# Shaping a minibinder for a bacterial sulfur carrier

The target is the sulfur carrier subunit of molybdopterin synthase from Parasutterella muris. The binding site covers a face of its β-sheet, the neighbouring loops, the edge of a helix and the C-terminal tail.

Target sequence: MSVKVLYFASLKDKVLKGEDSLELPEDVTTVEDLINYLSENDEALKAAFEEMPRLRFAVNQEMAKESTKIKDGDEVAFFPPVTGG

The binder has 92 residues and meets the target with its third and fourth helices.

Starting sequence: PSKEEIKKFGDIEVVDFDDLKDLISLFNSVMKEVENKSSEEKREIVNDSFDEFIENIFKKIREEVKDEDEQEKAMDNFFVLSLKVRREIINQ

In silico complex, binder last:
């Protein structure tokens, strides 16, 4: 399963990349599964996800939840939560 | 996406109309910049251009919108709009 992942703002700065093109195992089917996969395979992303428990997600330009299903060709964007205020 | 289509997705009344004009201007500028670029260069340019613009808009929303729930909704709506515009440029 091929998925494009985007990282924005302070998340991009923290992980030192704005984009990943991934080939995912077929048992990765939700945003939550993707987060777990990324955390297991990238220590910078693991640290970022642990520091930002309220990250926002979008799948194919629509707001998503951790339970949102992903499929081949999808684009998943992560952006940091509102901090302060 | 047309100006009206962008405004429809960005039905964010707390974000200044000038910010929508800036998004349209950014869209046109980036469209011109990427015309002769490789797919990887195009994606890099688009991501860098929109990342800075999104940060500036989020900062403005944090400063101008007092209600935390409205602030989060405005940021979500604008982020989605930006992703749609980004997608349009990449698919040109």
């Amino acid at each position: 399963m091929s998925v494009k992942v985007l990282y924005f703002a302070s998340l991009k700065d923290k992980v030192l990349k704005g984009e990943d093109s991934l080939e995912l195992p077929e048992d990765v089917t939700t945003v939550e599964d993707l987060i777990n996969y990324l955390s297991e395979n990238d220590e910078a992303l693991k640290a970022a996800f642990e520091e930002m428990p309220r990250l926002r997600f979008a799948v194919n330009q629509e707001m998503a939840k951790e339970s949102t299903k992903i499929k081949d060709g999808d684009e998943v964007a992560f952006f940091p939560p509102v901090t302060g205020g | 996406p047309s100006k009206e289509e962008i405004k429809k997705f960005g039905d964010i009344e707390v974000v200044d109309f000038d910010d929508l004009k800036d998004l349209i201007s950014l869209f046109n500028s980036v469209m011109k910049e990427v015309e002769n670029k490789s797919s990887e260069e195009k994606r890099e340019i688009v991501n860098d251009s929109f990342d800075e613009f999104i940060e500036n808009i989020f900062k403005k929303i944090r400063e101008e919108v007092k209600d935390e729930d409205e602030q989060e909704k405005a940021m979500d709506n604008f982020f989605v709009l930006s992703l749609k515009v980004r997608r349009e440029i990449i698919n040109q």

All structures and binding outcomes here are computer predictions from a model of the interface, not measurements. Each design is compared with the reference, the best design so far, which at first is the starting sequence.

## Helix 4 and the target's sheet

Problem 1. Binder Glu72, in helix 4, forms a salt bridge with target Arg54. What does Glu72Gln do?

Solution. Predicted affinity holds steady, and the reference stays. Gln72 rests against target Arg56, so the salt bridge seems dispensable or offset by the new contact.

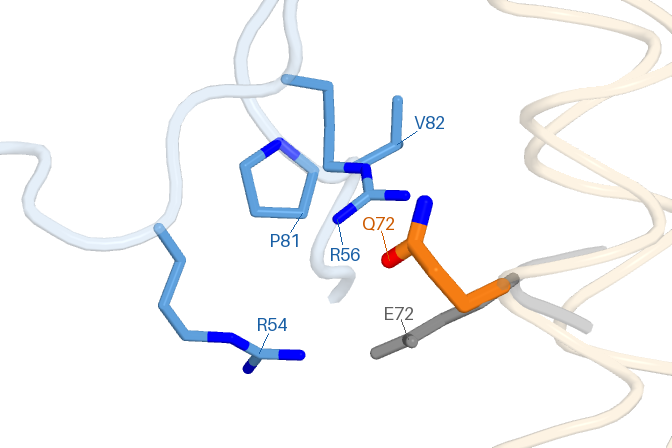
Glu72Gln, with the old side chain gray, the new one orange, and target Arg54, Arg56 and Val82 blue. Throughout, dashed lines are the polar contacts of just the one model drawn; a bond that most other predictions lack is treated as absent in the text.

Problem 2. Binder Arg86 lies against target Leu6 and pairs with target Glu19 and Glu75. How does Arg86Glu fare?

Solution. This design is expected to be a weaker binder. It has no reliable modelled placement, plausibly because an acid now faces the acids that arginine attracts.

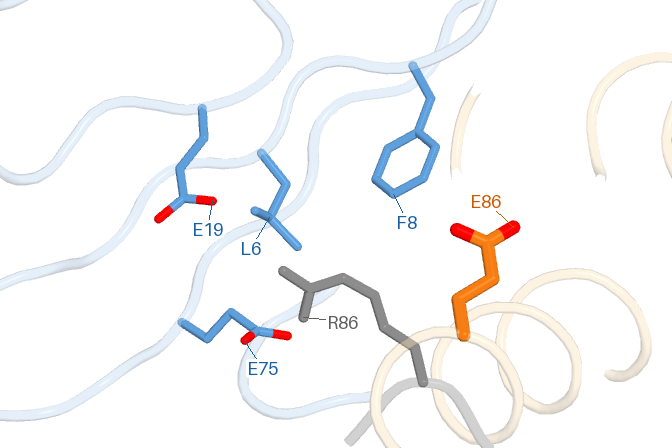
Arg86Glu beside target Leu6, Glu19 and Glu75.

Problem 3. Binder Leu83 sits among target Phe8, Gln61 and Ala77. What follows from Leu83Ile?

Solution. Predicted affinity decreases sharply, and the bound arrangement becomes uncertain. Isoleucine is also hydrophobic but branches nearer the backbone, which suggests that shape matters here.

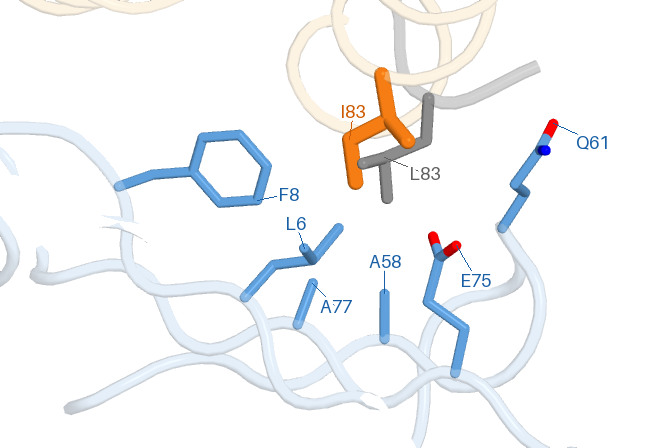
Leu83Ile with target Phe8, Gln61 and Ala77.

## Around target Phe8 and Ala9

Problem 4. In helix 3, binder Glu55 touches Ala9 in a target loop. What is the effect of Glu55Leu?

Solution. Predicted affinity decreases. No dependable complex emerges to explain why, though this loop may prefer a polar neighbour.

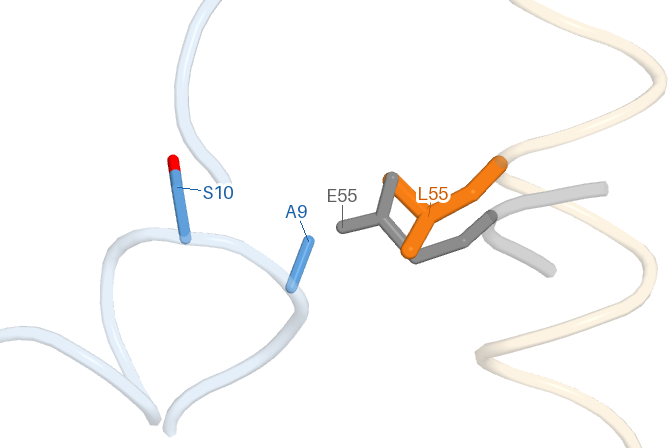
Glu55Leu near target Ala9 and Ser10.

Problem 5. Binder Phe79, in helix 4, meets target Phe8, Ala77 and Phe79. How does Phe79Trp compare?

Solution. A weaker binder is expected, with its position on the target unresolved. The larger ring may crowd this hydrophobic patch.

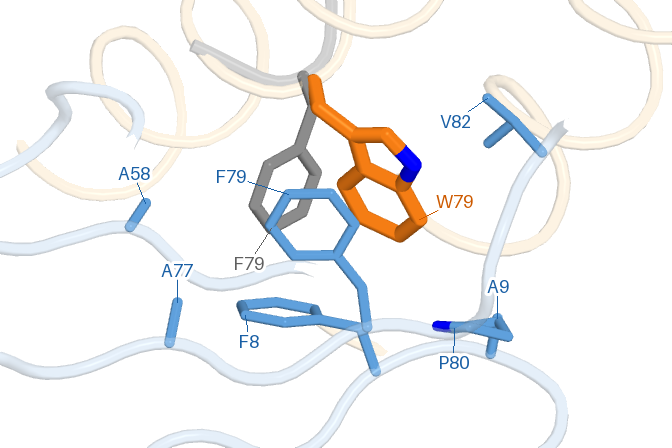
Binder Phe79Trp with target Phe8, Ala58, Ala77 and Phe79.

Problem 6. Binder Ile54, in helix 3, leans on target Phe8. What happens with Ile54Phe?

Solution. Predicted affinity is about the same, and the change is not kept. Phe54 finds no stable partner, while binder Asn47 loses its hydrogen bond to target Glu19 and binder Arg87 leaves target Gln61. The contacts do not explain why these losses are tolerated.

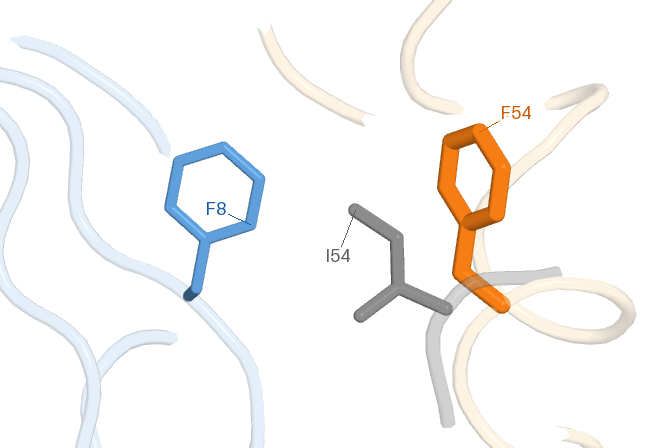
Ile54Phe next to target Phe8.

Problem 7. Binder Asp51, in helix 3, hydrogen-bonds to the backbone of target Ala9 and touches target Lys12. What does Asp51Ser do?

Solution. Predicted affinity increases greatly, and this design becomes the reference. Ser51 keeps the hydrogen bond and now fits against target Phe8. A small, neutral hydroxyl probably satisfies the backbone without the cost of burying a charge beside an aromatic ring.

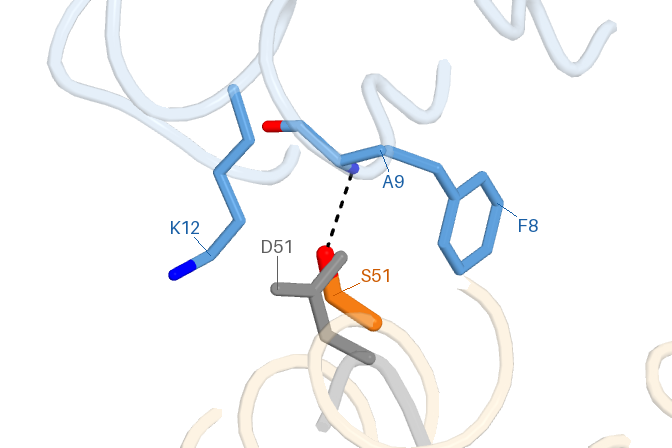
Asp51Ser among target Phe8, Ala9 and Lys12.

Problem 8. With Ser51 carried forward, binder Phe79 still contacts target Phe8, Ala77 and Phe79. How does Phe79Ala fare?

Solution. Expected binding is much the same, so the reference stands. Ala79 reaches only target Phe79, but binder Ile54 and Leu83 also meet that ring now, and binder Met75 meets target Arg56. Neighbours seem able to compensate for a smaller residue here, whereas tryptophan's bulk may be harder to absorb.

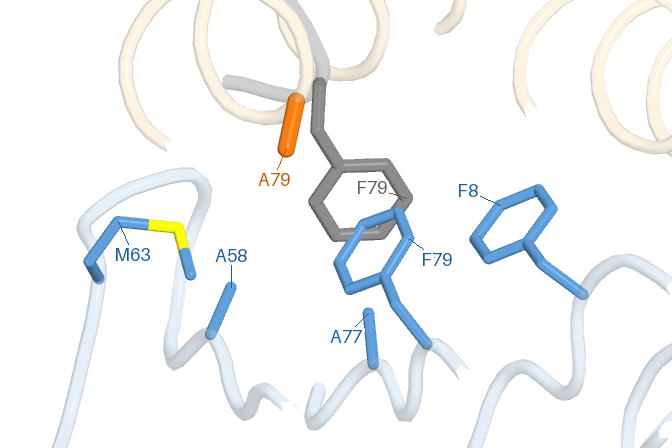
Binder Phe79Ala with target Phe8, Ala77 and Phe79.

## The polar rim

Problem 9. Binder Asn47, in helix 3, hydrogen-bonds to target Glu19. What follows from Asn47Asp?

Solution. The design is expected to bind more weakly. Asp47 puts a negative charge near target Glu19, so repulsion likely replaces the hydrogen bond. Packing also shifts elsewhere, with binder Ile54 moving from target Phe8 to target Phe79.

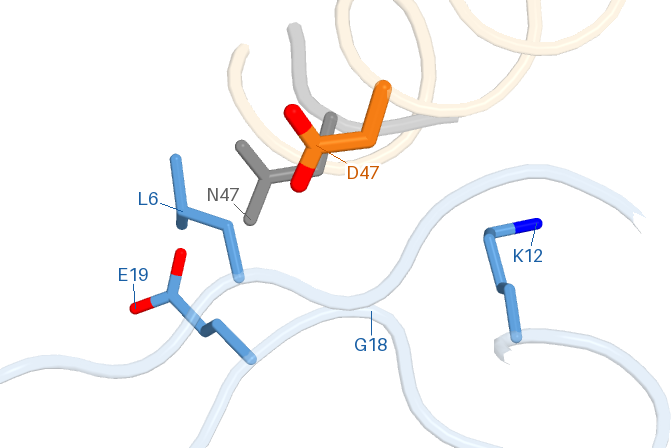
Asn47Asp near target Lys12 and Glu19.

Problem 10. In the current reference, binder Glu72 forms a salt bridge with target Arg56. What does Glu72Gln do in this setting?

Solution. Predicted affinity is again level, and Glu72 stays. Gln72 touches target Arg56 and Val82, binder Gln71 reaches target Val82, and binder Glu68 pairs with target Arg54. These contacts may make up for the lost charge.

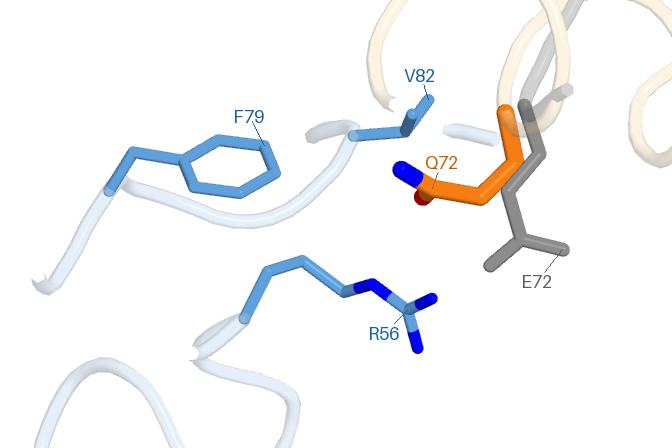
Glu72Gln beside target Arg56 and Val82.

Problem 11. Binder Val46, in helix 3, has no lasting contact with the target. How does Val46Leu compare?

Solution. Predicted affinity decreases. Leu46 does not engage the target either, so the contacts offer no explanation. Its extra bulk might disturb the binder's own packing.

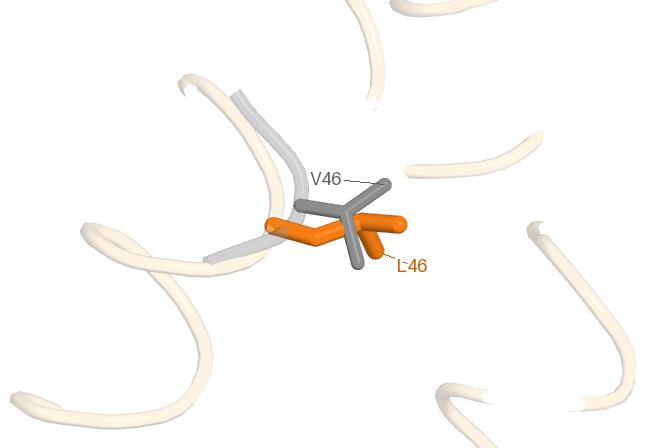
Val46Leu, with no target residue near enough to draw.

Problem 12. Binder Arg43, in helix 3, pairs with target Glu19 and lies against the like-charged target Lys4. What is the effect of Arg43Lys?

Solution. A weaker binder is predicted. Lys43 retains the salt bridge but no longer touches target Lys4. Charge alone appears insufficient, and arginine's broad, flat tip may fit these strands better.

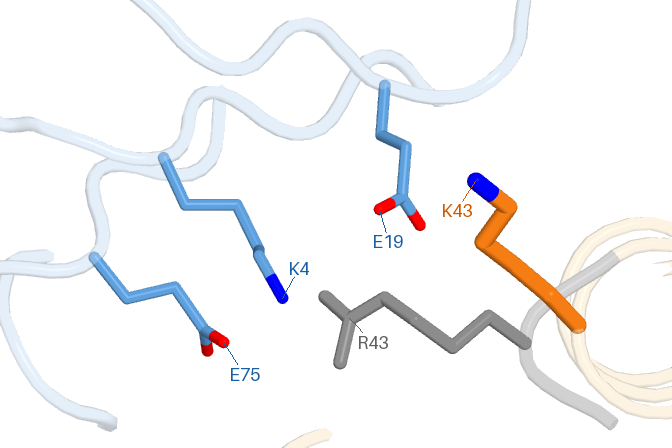
Arg43Lys with target Lys4, Glu19 and Glu75.

Problem 13. Binder Gln71, in helix 4, has no consistent target partner. What happens with Gln71Leu?

Solution. Predicted affinity hardly moves, and the reference is unchanged. Leu71 reaches Val82 in the target's tail, but this hydrophobic contact apparently adds little.

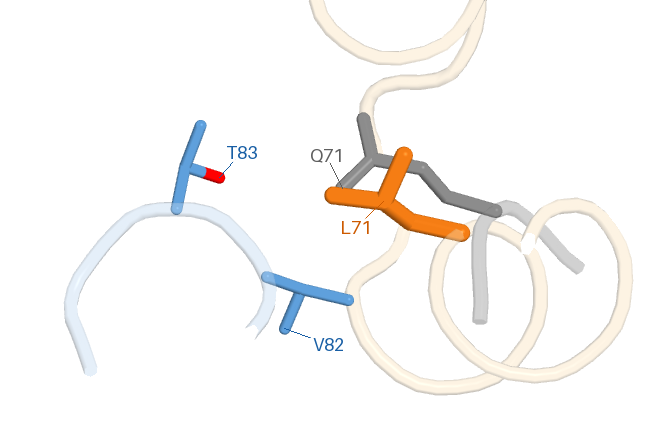
Gln71Leu near target Val82 and Thr83.

Problem 14. Binder Arg43 still spans target Lys4 and Glu19. How does Arg43Gln fare?

Solution. Predicted affinity decreases. Gln43 touches target Glu19 without a salt bridge. Together with the lysine result, this suggests that the position uses both arginine's shape and its charge.

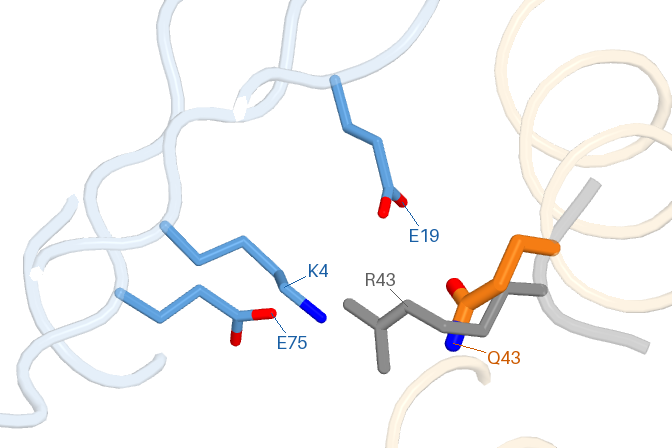
Arg43Gln with target Lys4, Glu19 and Glu75.

## Around target Gln61

Problem 15. Binder Lys84, in helix 4, rests on Gln61 in a target loop. What does Lys84Trp do?

Solution. Binding is expected to be similar, and Lys84 stays. Trp84 keeps that contact, while binder Arg87 loses its hold on target Gln61 and Glu75. The large ring may compensate for those losses.

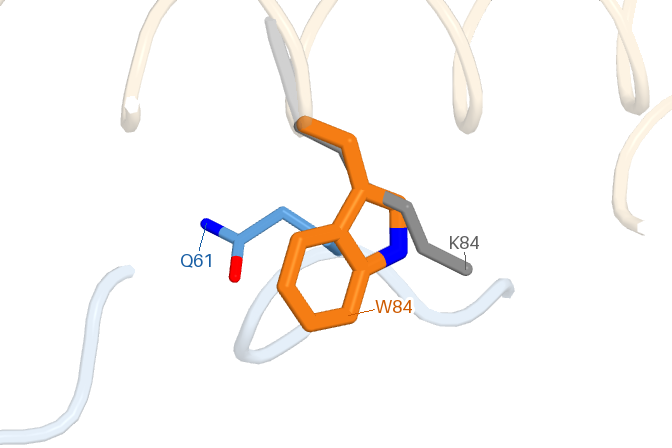
Lys84Trp beside target Gln61.

Problem 16. Binder Arg87, in helix 4, touches target Gln61 and forms a salt bridge with target Glu75. What follows from Arg87Leu?

Solution. This is expected to be a much weaker binder, and the model cannot place it with confidence. Leucine cannot pair with the acid and probably suits these polar surroundings poorly.

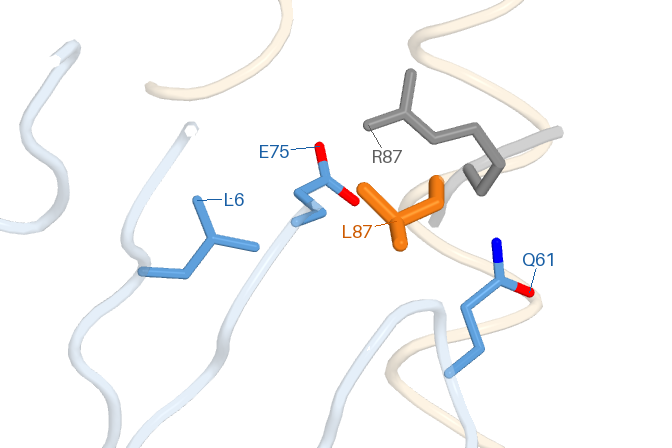
Arg87Leu with target Leu6, Gln61 and Glu75.

Problem 17. Starting again from binder Arg87, against target Gln61 and Glu75, how does Arg87Pro compare?

Solution. Predicted affinity decreases. Pro87 only grazes target Gln61, and binder Arg43 no longer packs against target Lys4. The lost salt bridge is again a likely cost. A new backbone hydrogen bond between binder Leu83 and target Gln61 may explain why the drop is smaller than with leucine.

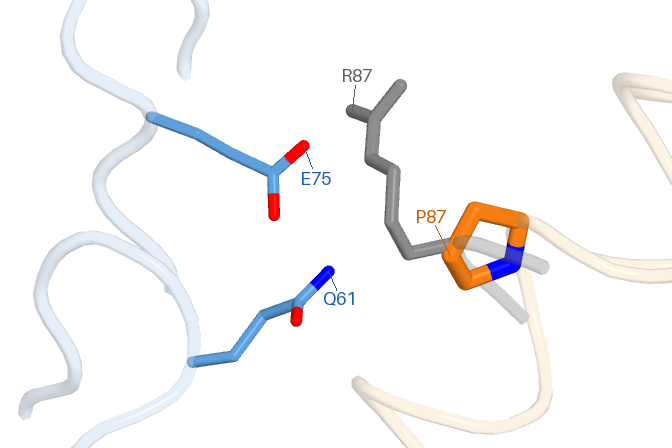
Arg87Pro near target Gln61 and Glu75.

## Helix 3, the target's tail and its aromatic patch

Problem 18. Binder Arg62, in helix 3, lies against Val82 and Thr83 in the target's tail. What is the effect of Arg62Lys?

Solution. A stronger binder is expected, and it becomes the reference. Lys62 hydrogen-bonds to the backbone of target Val82. Binder Lys59 gains contact with that valine, binder Phe58 meets target Arg56, and binder Ile54 shifts from target Phe8 to target Phe79, although binder Phe79 leaves target Ala77. The new bond plausibly helps seat helix 3 against the tail.

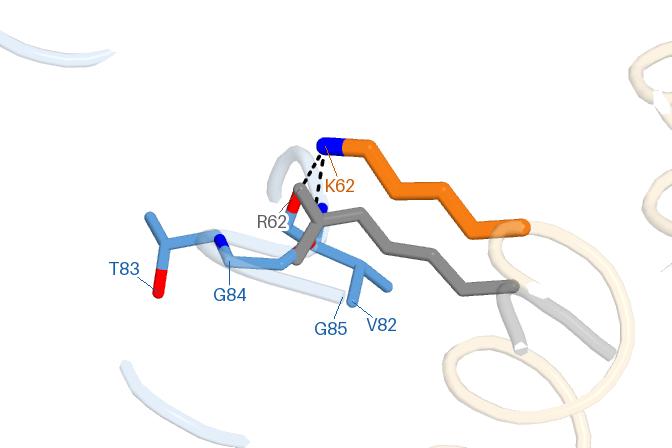
Arg62Lys along target Val82, Thr83, Gly84 and Gly85.

Problem 19. With Ser51 and Lys62 in the binder, its Ile54 touches target Phe79. What does Ile54Phe do here?

Solution. Predicted affinity decreases. Phe54 meets target Phe8 instead, and the contacts just gained by binder Phe58, Lys59 and Lys62 disappear. Binder Glu55 also approaches the like-charged target Asp13. The ring seems to undo the new seating of helix 3, which would explain why a change tolerated earlier is costly here.

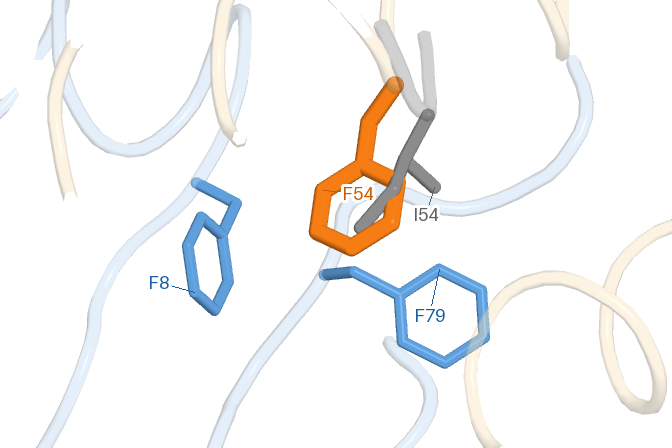
Ile54Phe with target Phe8 and Phe79.

## The whole interface

The best design comes from Problem 18. It carries Asp51Ser and Arg62Lys and is expected to be a much stronger binder than the start.

Final sequence: PSKEEIKKFGDIEVVDFDDLKDLISLFNSVMKEVENKSSEEKREIVNDSFSEFIENIFKKIKEEVKDEDEQEKAMDNFFVLSLKVRREIINQ

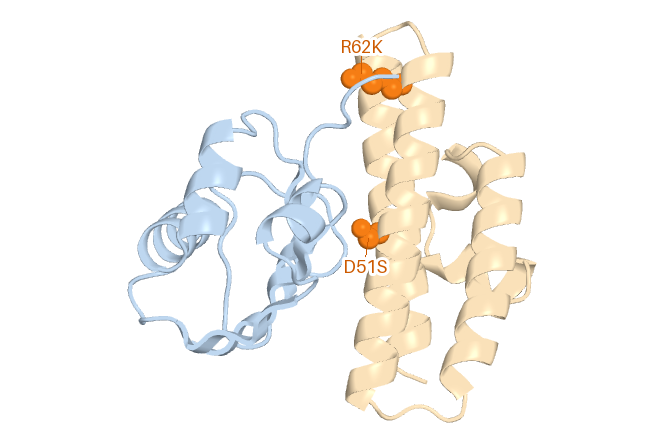
The final complex, with the target pale blue, the binder pale orange, and the changed side chains, Ser51 and Lys62, as orange spheres.

The predictions favor hydrogen bonds to the target's backbone: a small, neutral serine at binder position 51 for target Ala9, and lysine at 62 for target Val82. Over the target's aromatic patch, they favor leucine at binder position 83 and, once Lys62 is present, isoleucine at 54. Binder position 79 accepts phenylalanine or alanine.

Around target Glu19 and Glu75, the predictions favor binder arginines at 43, 86 and 87, with a neutral hydrogen-bond donor at 47. Binder positions 71, 72 and 84 tolerate the changes tried. The predictions argue against acids facing this acidic patch, replacing those arginines, isoleucine at 83, tryptophan at 79, and leucine at 46 or 55.